# Reading an antibody interface on a DUF2922 domain

An arginine on one of the target's strands meets both a tryptophan and an aspartate from the antibody. The target is a DUF2922 domain-containing protein from Marinilactibacillus, and the binder is an Fv with heavy (HC) and light (LC) chains.

Target sequence: MSTTLELRFKTGEGKSKTLGISQPVMGLDSEVVEAAMQKVVDQNMFEKEGVNLFESIKGARYVTRTVDELFETE

Starting Fv: VH: QVQLQESGGDLVKPGGSLRLSCAASGFTFSSYDMNWVRQAPGKGLEWLSSIDAESGATNYADSVKGRFTISRDNAKNSLYLQMNSLRAEDTAVYYCARDKDPDPWVQTLAYWGQGTLVTVSS VL: QSALTQPPSASGSPGQSVTISCTGTSSDDIRYFYVSWYQQHPGKAPKLMIYEDDQRPSGVPDRFSGSKSGNTASLTVSGLQAEDEADYFCSSNTFDNELVFGGGTKLTVL

Folding the sequences together gives this model.
Amino acid sequence: MSTTLELRFKTGEGKSKTLGISQPVMGLDSEVVEAAMQKVVDQNMFEKEGVNLFESIKGARYVTRTVDELFETE
Amino acid sequence: QVQLQESGGDLVKPGGSLRLSCAASGFTFSSYDMNWVRQAPGKGLEWLSSIDAESGATNYADSVKGRFTISRDNAKNSLYLQMNSLRAEDTAVYYCARDKDPDPWVQTLAYWGQGTLVTVSS
Amino acid sequence: QSALTQPPSASGSPGQSVTISCTGTSSDDIRYFYVSWYQQHPGKAPKLMIYEDDQRPSGVPDRFSGSKSGNTASLTVSGLQAEDEADYFCSSNTFDNELVFGGGTKLTVL
Repeated sequence: MSTTLELRFKTGEGKSKTLGISQPVMGLDSEVVEAAMQKVVDQNMFEKEGVNLFESIKGARYVTRTVDELFETE
Repeated sequence: QVQLQESGGDLVKPGGSLRLSCAASGFTFSSYDMNWVRQAPGKGLEWLSSIDAESGATNYADSVKGRFTISRDNAKNSLYLQMNSLRAEDTAVYYCARDKDPDPWVQTLAYWGQGTLVTVSS
Repeated sequence: QSALTQPPSASGSPGQSVTISCTGTSSDDIRYFYVSWYQQHPGKAPKLMIYEDDQRPSGVPDRFSGSKSGNTASLTVSGLQAEDEADYFCSSNTFDNELVFGGGTKLTVL
């Protein structure tokens, strides 16, 4: 079982940019996550050729993947 | 079944222009982000450009920004790459590629065409 | 230079395991981004083998596995078969770039 916290931003050109946090703190309130993401936006320190790479917040989610193995031989 | 077919590759002189097309079938074209990737002979893969399904937002690699323009026609299920001011280093096989899922959080090039060869030589 | 760093070649005998690395550069750090892996046989289009670091698309054998630790991703091919002889490319989003590829690794089956 593994969980990643995905943080989705919109760039100044309207594209998505998603950060993945491995082994995240679980059970965070959406308001806490949004506030942290807003700090990334407010820092405005990631820019390439006049385009802000983290211009606005688009979403966040936990993604958990599990293996439920039915058979294995050998 | 997802099919992508590039066309329009040709021999052109430096400074010339060329327009590539990619015909799509077997899926709802308007729902998926599309990409162009190239591969120079004997070399690796280079991502060139993408265009979003919903927003129409585009992005370009530094190597082609200002010279190449990606566009799509959803009514014709077609993706295009307009290439201007061509250089010898633009010689490559050009692939169109579809993203794995609609509205992707992470870009993943799940389906590829077979490519079209562009040769830029005097 | 924005390319991810891969060894230019790797080799193994049939039945063995081979691991191919993919390391972000200082300008193209990958620790916070998902990595994909592509297989390419000569004259063919690339084929997606691994996405989101460790996920296999339908139809890809489970002897292909992916992992990532920090700024380095790995593709492991176990139970090596002759048909696995191909070029392998990693790819990732980075802070500066929407998508970059590694330089590629030629896998030879001895």

All structures here are computed, and each gain or loss in binding is a prediction that no experiment has checked. Numbering is sequential along each chain, and residues without HC or LC belong to the target. Each variant is built on, and compared with, the best design so far, called the reference.

## The Lys17 strand and the Lys48 loop

Is the binder improved by HC I51Q + LC F33I? HC Ile51 only grazes Lys15, while LC Phe33 lies across Lys17, Thr18 and Leu19. It appears not: predicted binding is far worse. No reliable complex emerges, so neither change can be singled out.

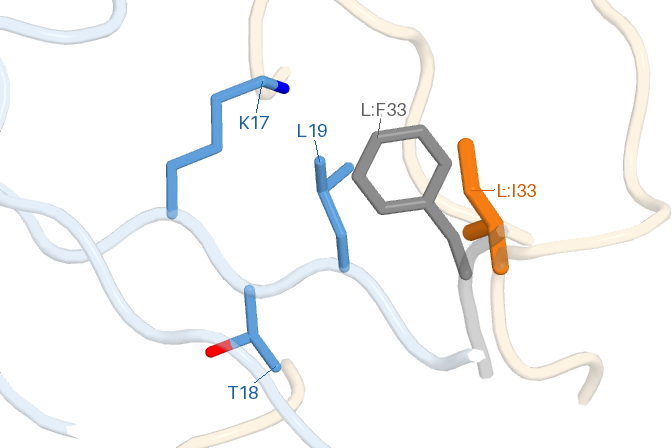
LC F33I beside Lys17, Thr18 and Leu19, with the old side chain gray, the new one orange and target residues blue. Here and below, any dashes link polar atoms that lie close in one sampled model; the text goes by what most predictions agree on, which may be fewer bonds.

Could LC N93D + N97P boost affinity? LC Asn93 brushes Lys17, and LC Asn97 hydrogen-bonds to Lys48. Yes, the pair likely boosts it, and becomes the reference. LC Asp93 forms a salt bridge with Lys17, and LC Pro97 rests against Lys48 and Leu53. Charge pairing, nonpolar contact or a stiffer loop could each contribute.

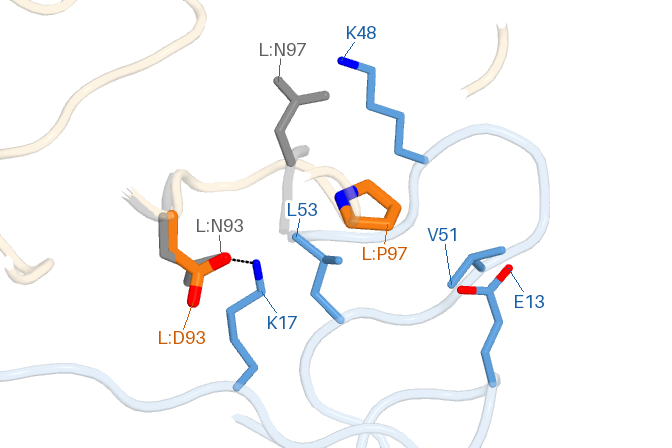
LC N93D + N97P with Lys17, Lys48, Val51 and Leu53.

Is binding enhanced by LC F95N, which removes a ring from Leu19, Phe46 and Phe54? No, the prediction is essentially unaltered, and the reference stays. The asparagine only skims Lys48 and Leu53. New backbone hydrogen bonds, from LC Ser27 to Lys48 and LC Asp93 to Lys17, may offset the lost packing.

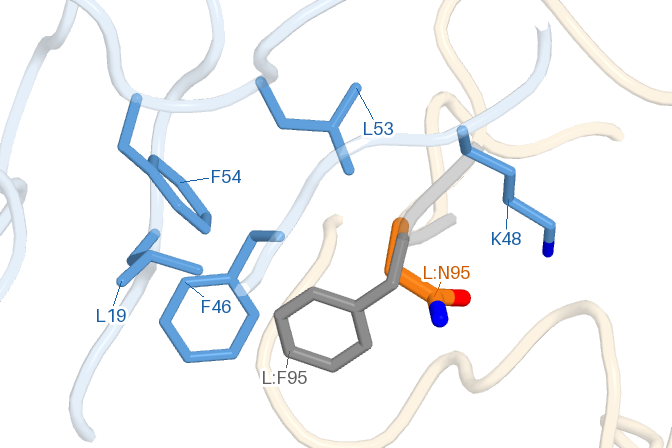
LC F95N among Leu19, Phe46, Lys48, Leu53 and Phe54.

Does LC F33L + D96G improve the binder? LC Phe33 covers the Lys17 strand, while LC Asp96 makes a salt bridge with Lys48 and a backbone bond to Lys17. Apparently not: modelled binding worsens. Leucine hardly reaches Leu19, and glycine keeps only the backbone bond. Either loss could be responsible.

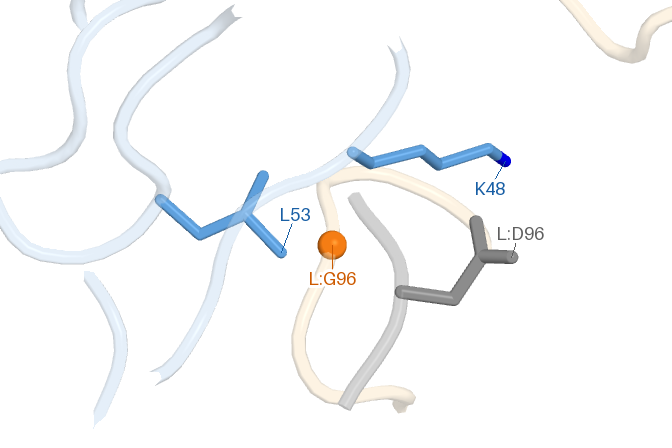
LC D96G near Lys48 and Leu53.

Could HC A53G + T108I + LC F95M raise affinity? Neither HC residue has a lasting target contact, and LC Phe95 sits against Leu19, Phe46 and Phe54. Yes, affinity likely rises, and this becomes the reference. LC Met95 settles against Phe46, Leu53 and Phe54, while the new HC residues stay clear of the target. A flexible hydrophobic chain may suit this patch, but indirect HC effects cannot be excluded.

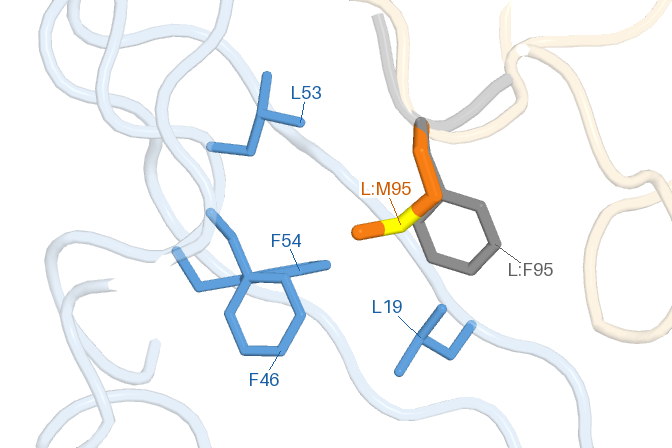
LC F95M with Leu19, Phe46, Leu53 and Phe54.

## The heavy-chain loops at Arg8 and Lys15

Is binding enhanced by HC W105D + LC Y32L + P97F? HC Trp105 spans Glu6, Arg8, Gly59, Ala60 and Arg61. LC Tyr32 pairs backbones with Gly20 and touches Ile21, and LC Pro97 contacts Lys48, Glu49, Val51 and Leu53. No, predicted binding is greatly diminished. The Fv shifts: HC Asp105 meets Thr18 but nears the like-charged Glu6, LC Leu32 grazes Ser22, and LC Phe97 leans on Lys17 and Leu53. Losing the broad indole ring is one plausible cause among several.

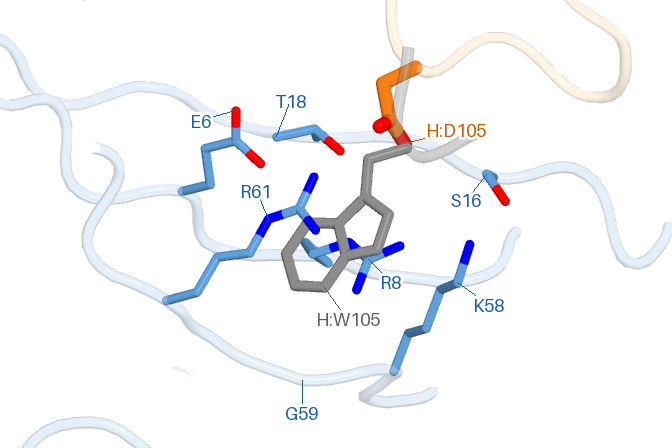
HC W105D with Glu6, Arg8, Thr18, Gly59 and Arg61.

Is the binder improved by HC D52L, which gives up a salt bridge to Lys15? The prediction says so, and this becomes the reference. Leucine only brushes Gly14 and Lys15. However, Lys15 trades its hydrogen bond to HC Ser50 for bonds to HC Gln107 and the backbone of LC Pro97, and HC Asn59 bonds to the backbone of Glu13. Removing the aspartate may free the lysine for a better arrangement.

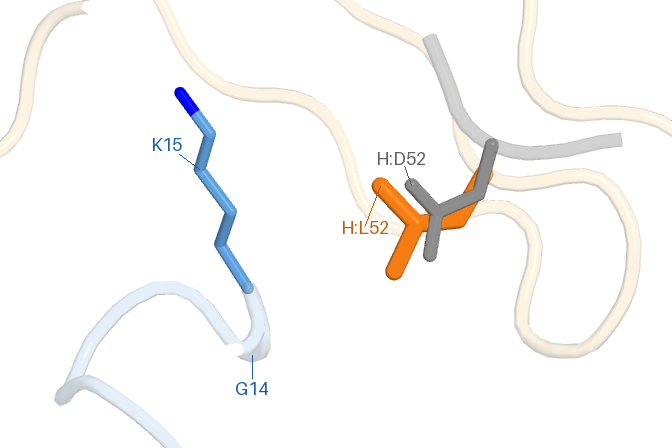
HC D52L beside Gly14 and Lys15.

Could HC W105E + LC Y34R + T94Y boost affinity? HC Trp105 covers the surface around Arg8, LC Tyr34 hydrogen-bonds to Glu6, and the backbone of LC Thr94 bonds to Lys17. No, they likely reduce it sharply. The complex cannot be placed with confidence, so contacts offer no explanation.

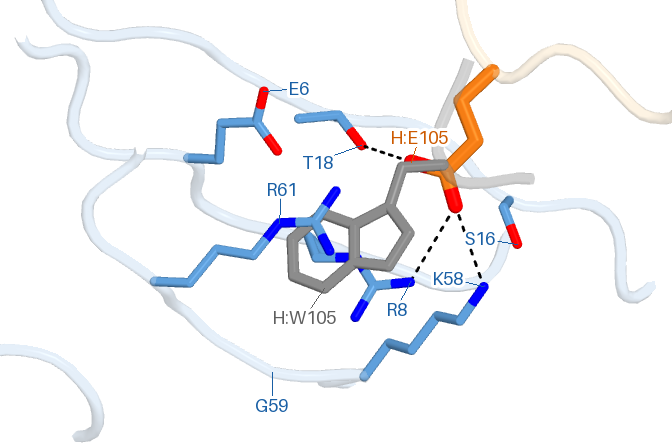
HC W105E with Glu6, Arg8, Thr18, Lys58 and Arg61.

Is binding enhanced by HC D103S + LC Y34W? HC Asp103 forms salt bridges with Arg8 and Lys58, and LC Tyr34 bonds to Glu6. No, computed binding is diminished. The serine offers Arg8 only a backbone bond. The tryptophan spreads over Glu6, Thr18, Leu19 and Gly20 without the tyrosine's hydrogen bond. The extra surface apparently fails to repay the polar losses.

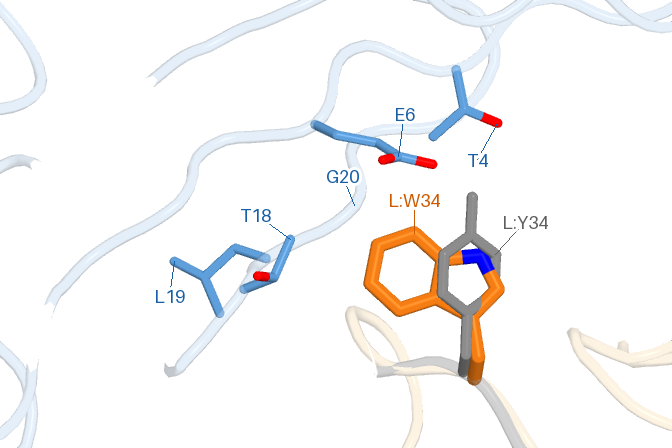
LC Y34W with Thr4, Glu6, Thr18, Leu19 and Gly20.

Does HC P104S, at a proline whose backbone bonds to Arg8, improve the binder? It appears not: predicted binding worsens. The Fv moves, leaving the serine in faint contact with Lys15 and Ser16, and HC Asn59 loses Glu13 and Lys15. Proline's rigidity probably helps hold CDR-H3 in shape.

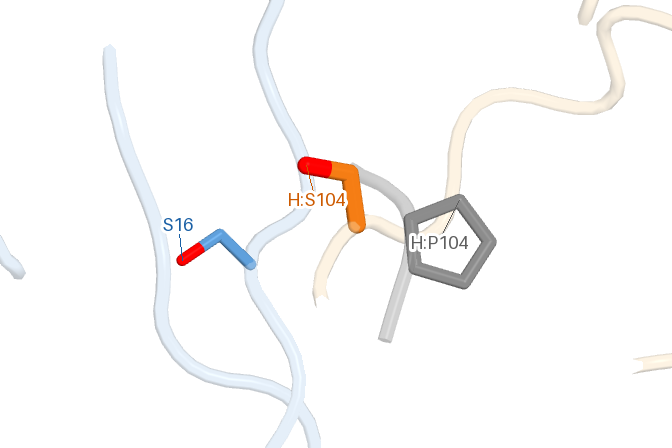
HC P104S near Ser16, with the old binder laid onto the new pose.

## Rings and charges along the strands

Could LC S27T + F33Y boost affinity? LC Ser27 grazes Lys48, and LC Phe33 contacts Lys17, Thr18 and Leu19. No, they likely reduce it. The threonine has no lasting contact, and the tyrosine loses Thr18, although LC Asp28 gains a salt bridge to Lys48. The added hydroxyl may disturb the ring's fit, but it is not tested alone.

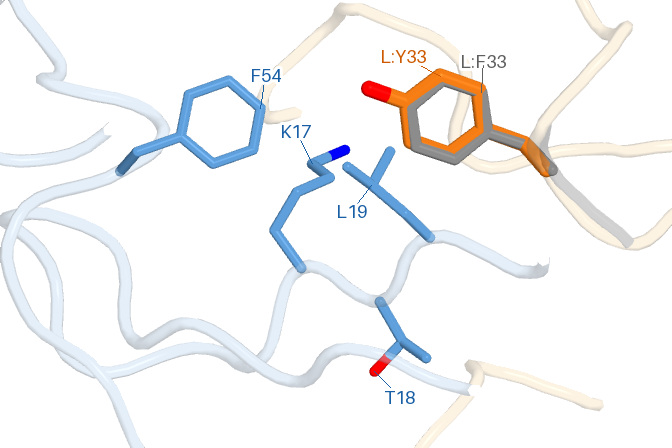
LC F33Y with Lys17, Thr18, Leu19 and Phe54.

Is binding enhanced by HC W105E alone, replacing the ring that stretches over Glu6, Arg8 and Gly59 to Arg61? No, modelled binding is greatly diminished. Glutamate makes salt bridges with Arg8 and Lys58 and bonds to Thr18, but sits near the like-charged Glu6. HC Asp103 loses its bridge to Arg8, and HC Pro104 its bond there. The new charge seems to displace existing partners while failing to replace the indole's broad packing.

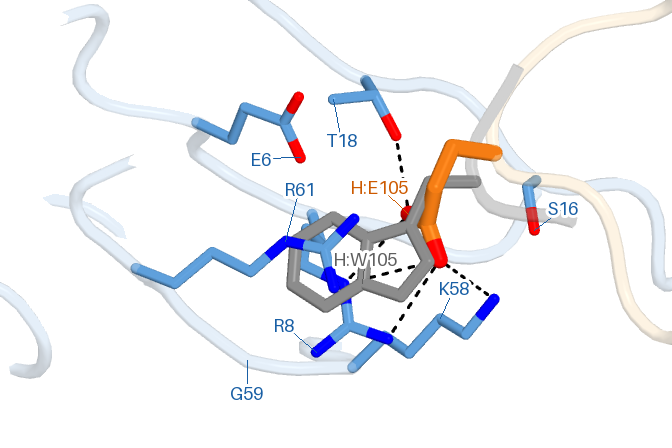
HC W105E among Glu6, Arg8, Thr18, Lys58 and Arg61.

Is the binder improved by HC D103A + LC D93T? HC Asp103 pairs with Arg8 and Lys58, and the backbone of LC Asp93 bonds to Lys17. It appears not: predicted binding is far worse, and no dependable pose is found. Removing acids opposite basic residues may be the reason, though their shares are unknown.

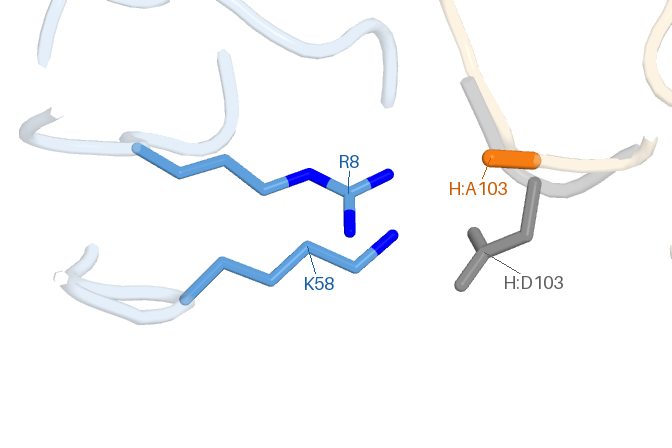
HC D103A near Arg8 and Lys58, with the variant laid onto the earlier design's pose.

Could LC F33Y + D93H + D96N raise affinity? LC Phe33 covers the Lys17 strand, both aspartates bond to Lys17 through their backbones, and LC Asp96 also pairs with Lys48. No, affinity likely falls steeply. The tyrosine loses Thr18, the histidine scarcely meets Lys17, and the asparagine reduces the Lys48 salt bridge to a hydrogen bond. Less negative charge beside these lysines plausibly contributes.

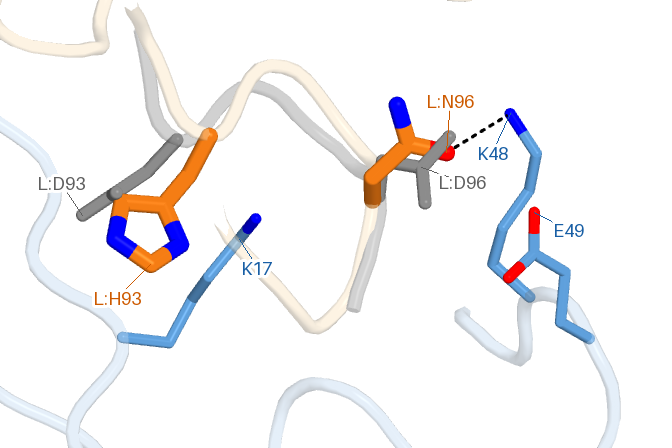
LC D93H + D96N with Lys17, Lys48 and Glu49.

## CDR-L3 and the neighboring heavy-chain loops

Is binding enhanced by LC T94L, where the backbone bonds to Lys17? No, it is predicted to be essentially unaltered, so the reference stays. Leucine keeps that bond, though LC Phe33 loses contact with Lys17 and Thr18. A main-chain contact probably explains the tolerance.

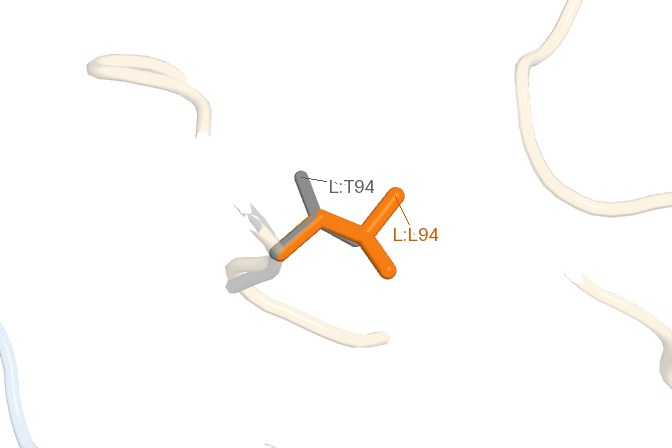
LC T94L, with no target residue close enough to be drawn.

Does LC D96G alone improve the binder? The aspartate pairs with Lys48, bonds to Lys17 through its backbone and lies near Glu49. Apparently not: computed binding worsens. Glycine keeps the backbone bond but loses Lys48 and may loosen the loop. The aspartate seems worth its closeness to Glu49, and this change could account for the earlier decline with LC F33L + D96G.

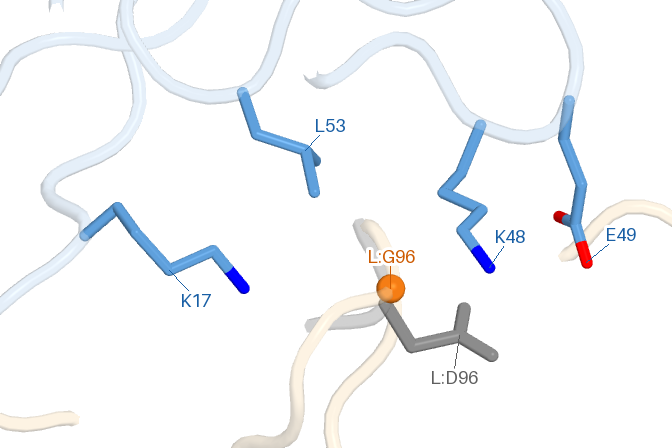
LC D96G with Lys17, Lys48, Glu49 and Leu53.

Could HC D103W + V106L boost affinity? HC Asp103 bridges Arg8 and Lys58, while HC Val106 brushes Thr18. No, they likely reduce it severely. The tryptophan only grazes Arg8, and the leucine stays marginal at Thr18. Lost salt bridges are the likeliest cause, in keeping with the serine and alanine variants at HC 103.

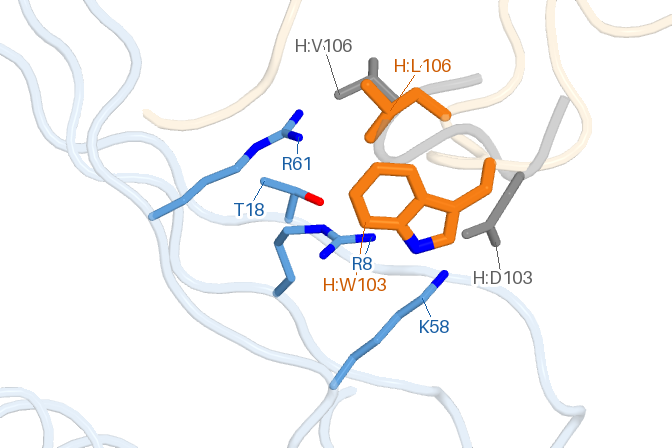
HC D103W + V106L with Arg8, Thr18, Lys58 and Arg61.

Is binding enhanced by HC N59W, replacing an asparagine that bonds to the Glu13 backbone and rests against Lys15? No, predicted binding is diminished. The Fv shifts, the ring lands on Val51, and HC Lys65 loses its salt bridge to Glu13. Tryptophan is probably too bulky for the original arrangement.

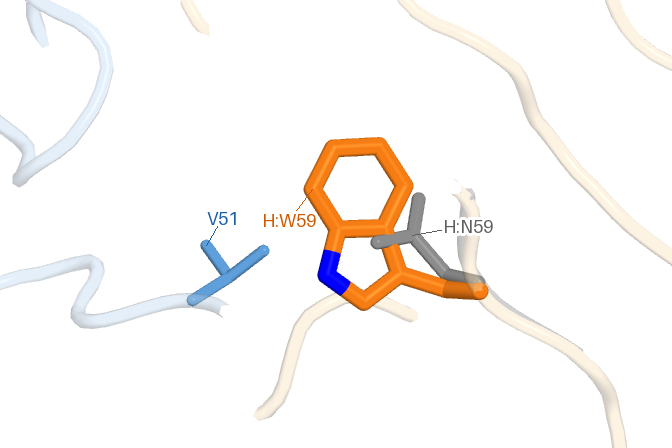
HC N59W near Val51, with the old binder laid onto the new pose.

## What the target wants

The best design carries HC D52L + A53G + T108I and LC N93D + F95M + N97P. It is predicted to bind far better than the starting Fv, with a confidently modelled interface.

Final Fv: VH: QVQLQESGGDLVKPGGSLRLSCAASGFTFSSYDMNWVRQAPGKGLEWLSSILGESGATNYADSVKGRFTISRDNAKNSLYLQMNSLRAEDTAVYYCARDKDPDPWVQILAYWGQGTLVTVSS VL: QSALTQPPSASGSPGQSVTISCTGTSSDDIRYFYVSWYQQHPGKAPKLMIYEDDQRPSGVPDRFSGSKSGNTASLTVSGLQAEDEADYFCSSDTMDPELVFGGGTKLTVL

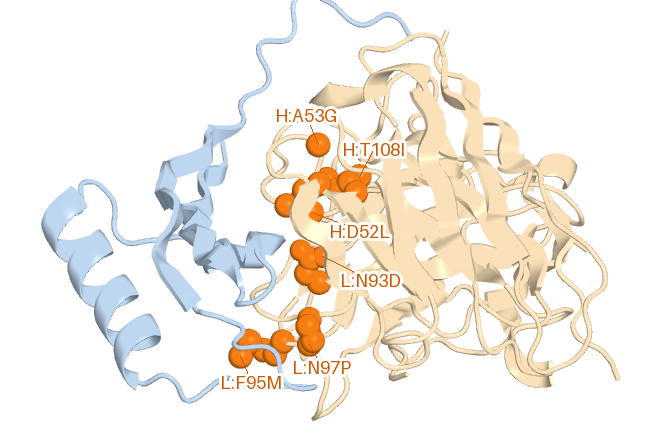
The whole final complex, with the target pale blue, the binder pale orange and side chains that differ from the start shown as orange spheres.

Around Arg8, the predictions favor a broad tryptophan at HC 105, a rigid proline at HC 104 and an aspartate at HC 103 to meet Arg8 and Lys58. Near Glu13 and Lys15, they favor a compact asparagine at HC 59, and leucine over aspartate at HC 52.

In the light chain, they favor aspartate at LC 96 for Lys48. Aspartate at LC 93 near Lys17, proline at LC 97 against the Lys48 loop, phenylalanine at LC 33 on the strand and tyrosine at LC 34 for Glu6 are also preferred, although these are only changed in combinations. Methionine at LC 95 fits Phe46, Leu53 and Phe54, but a hydrophobic residue there is not shown to be essential. LC 94 binds through its backbone and tolerates leucine.

The predictions argue against an acid at HC 105, a bulky ring at HC 59, glycine at LC 96 and removing the charge at HC 103. They also caution against adding salt bridges at the expense of broad packing.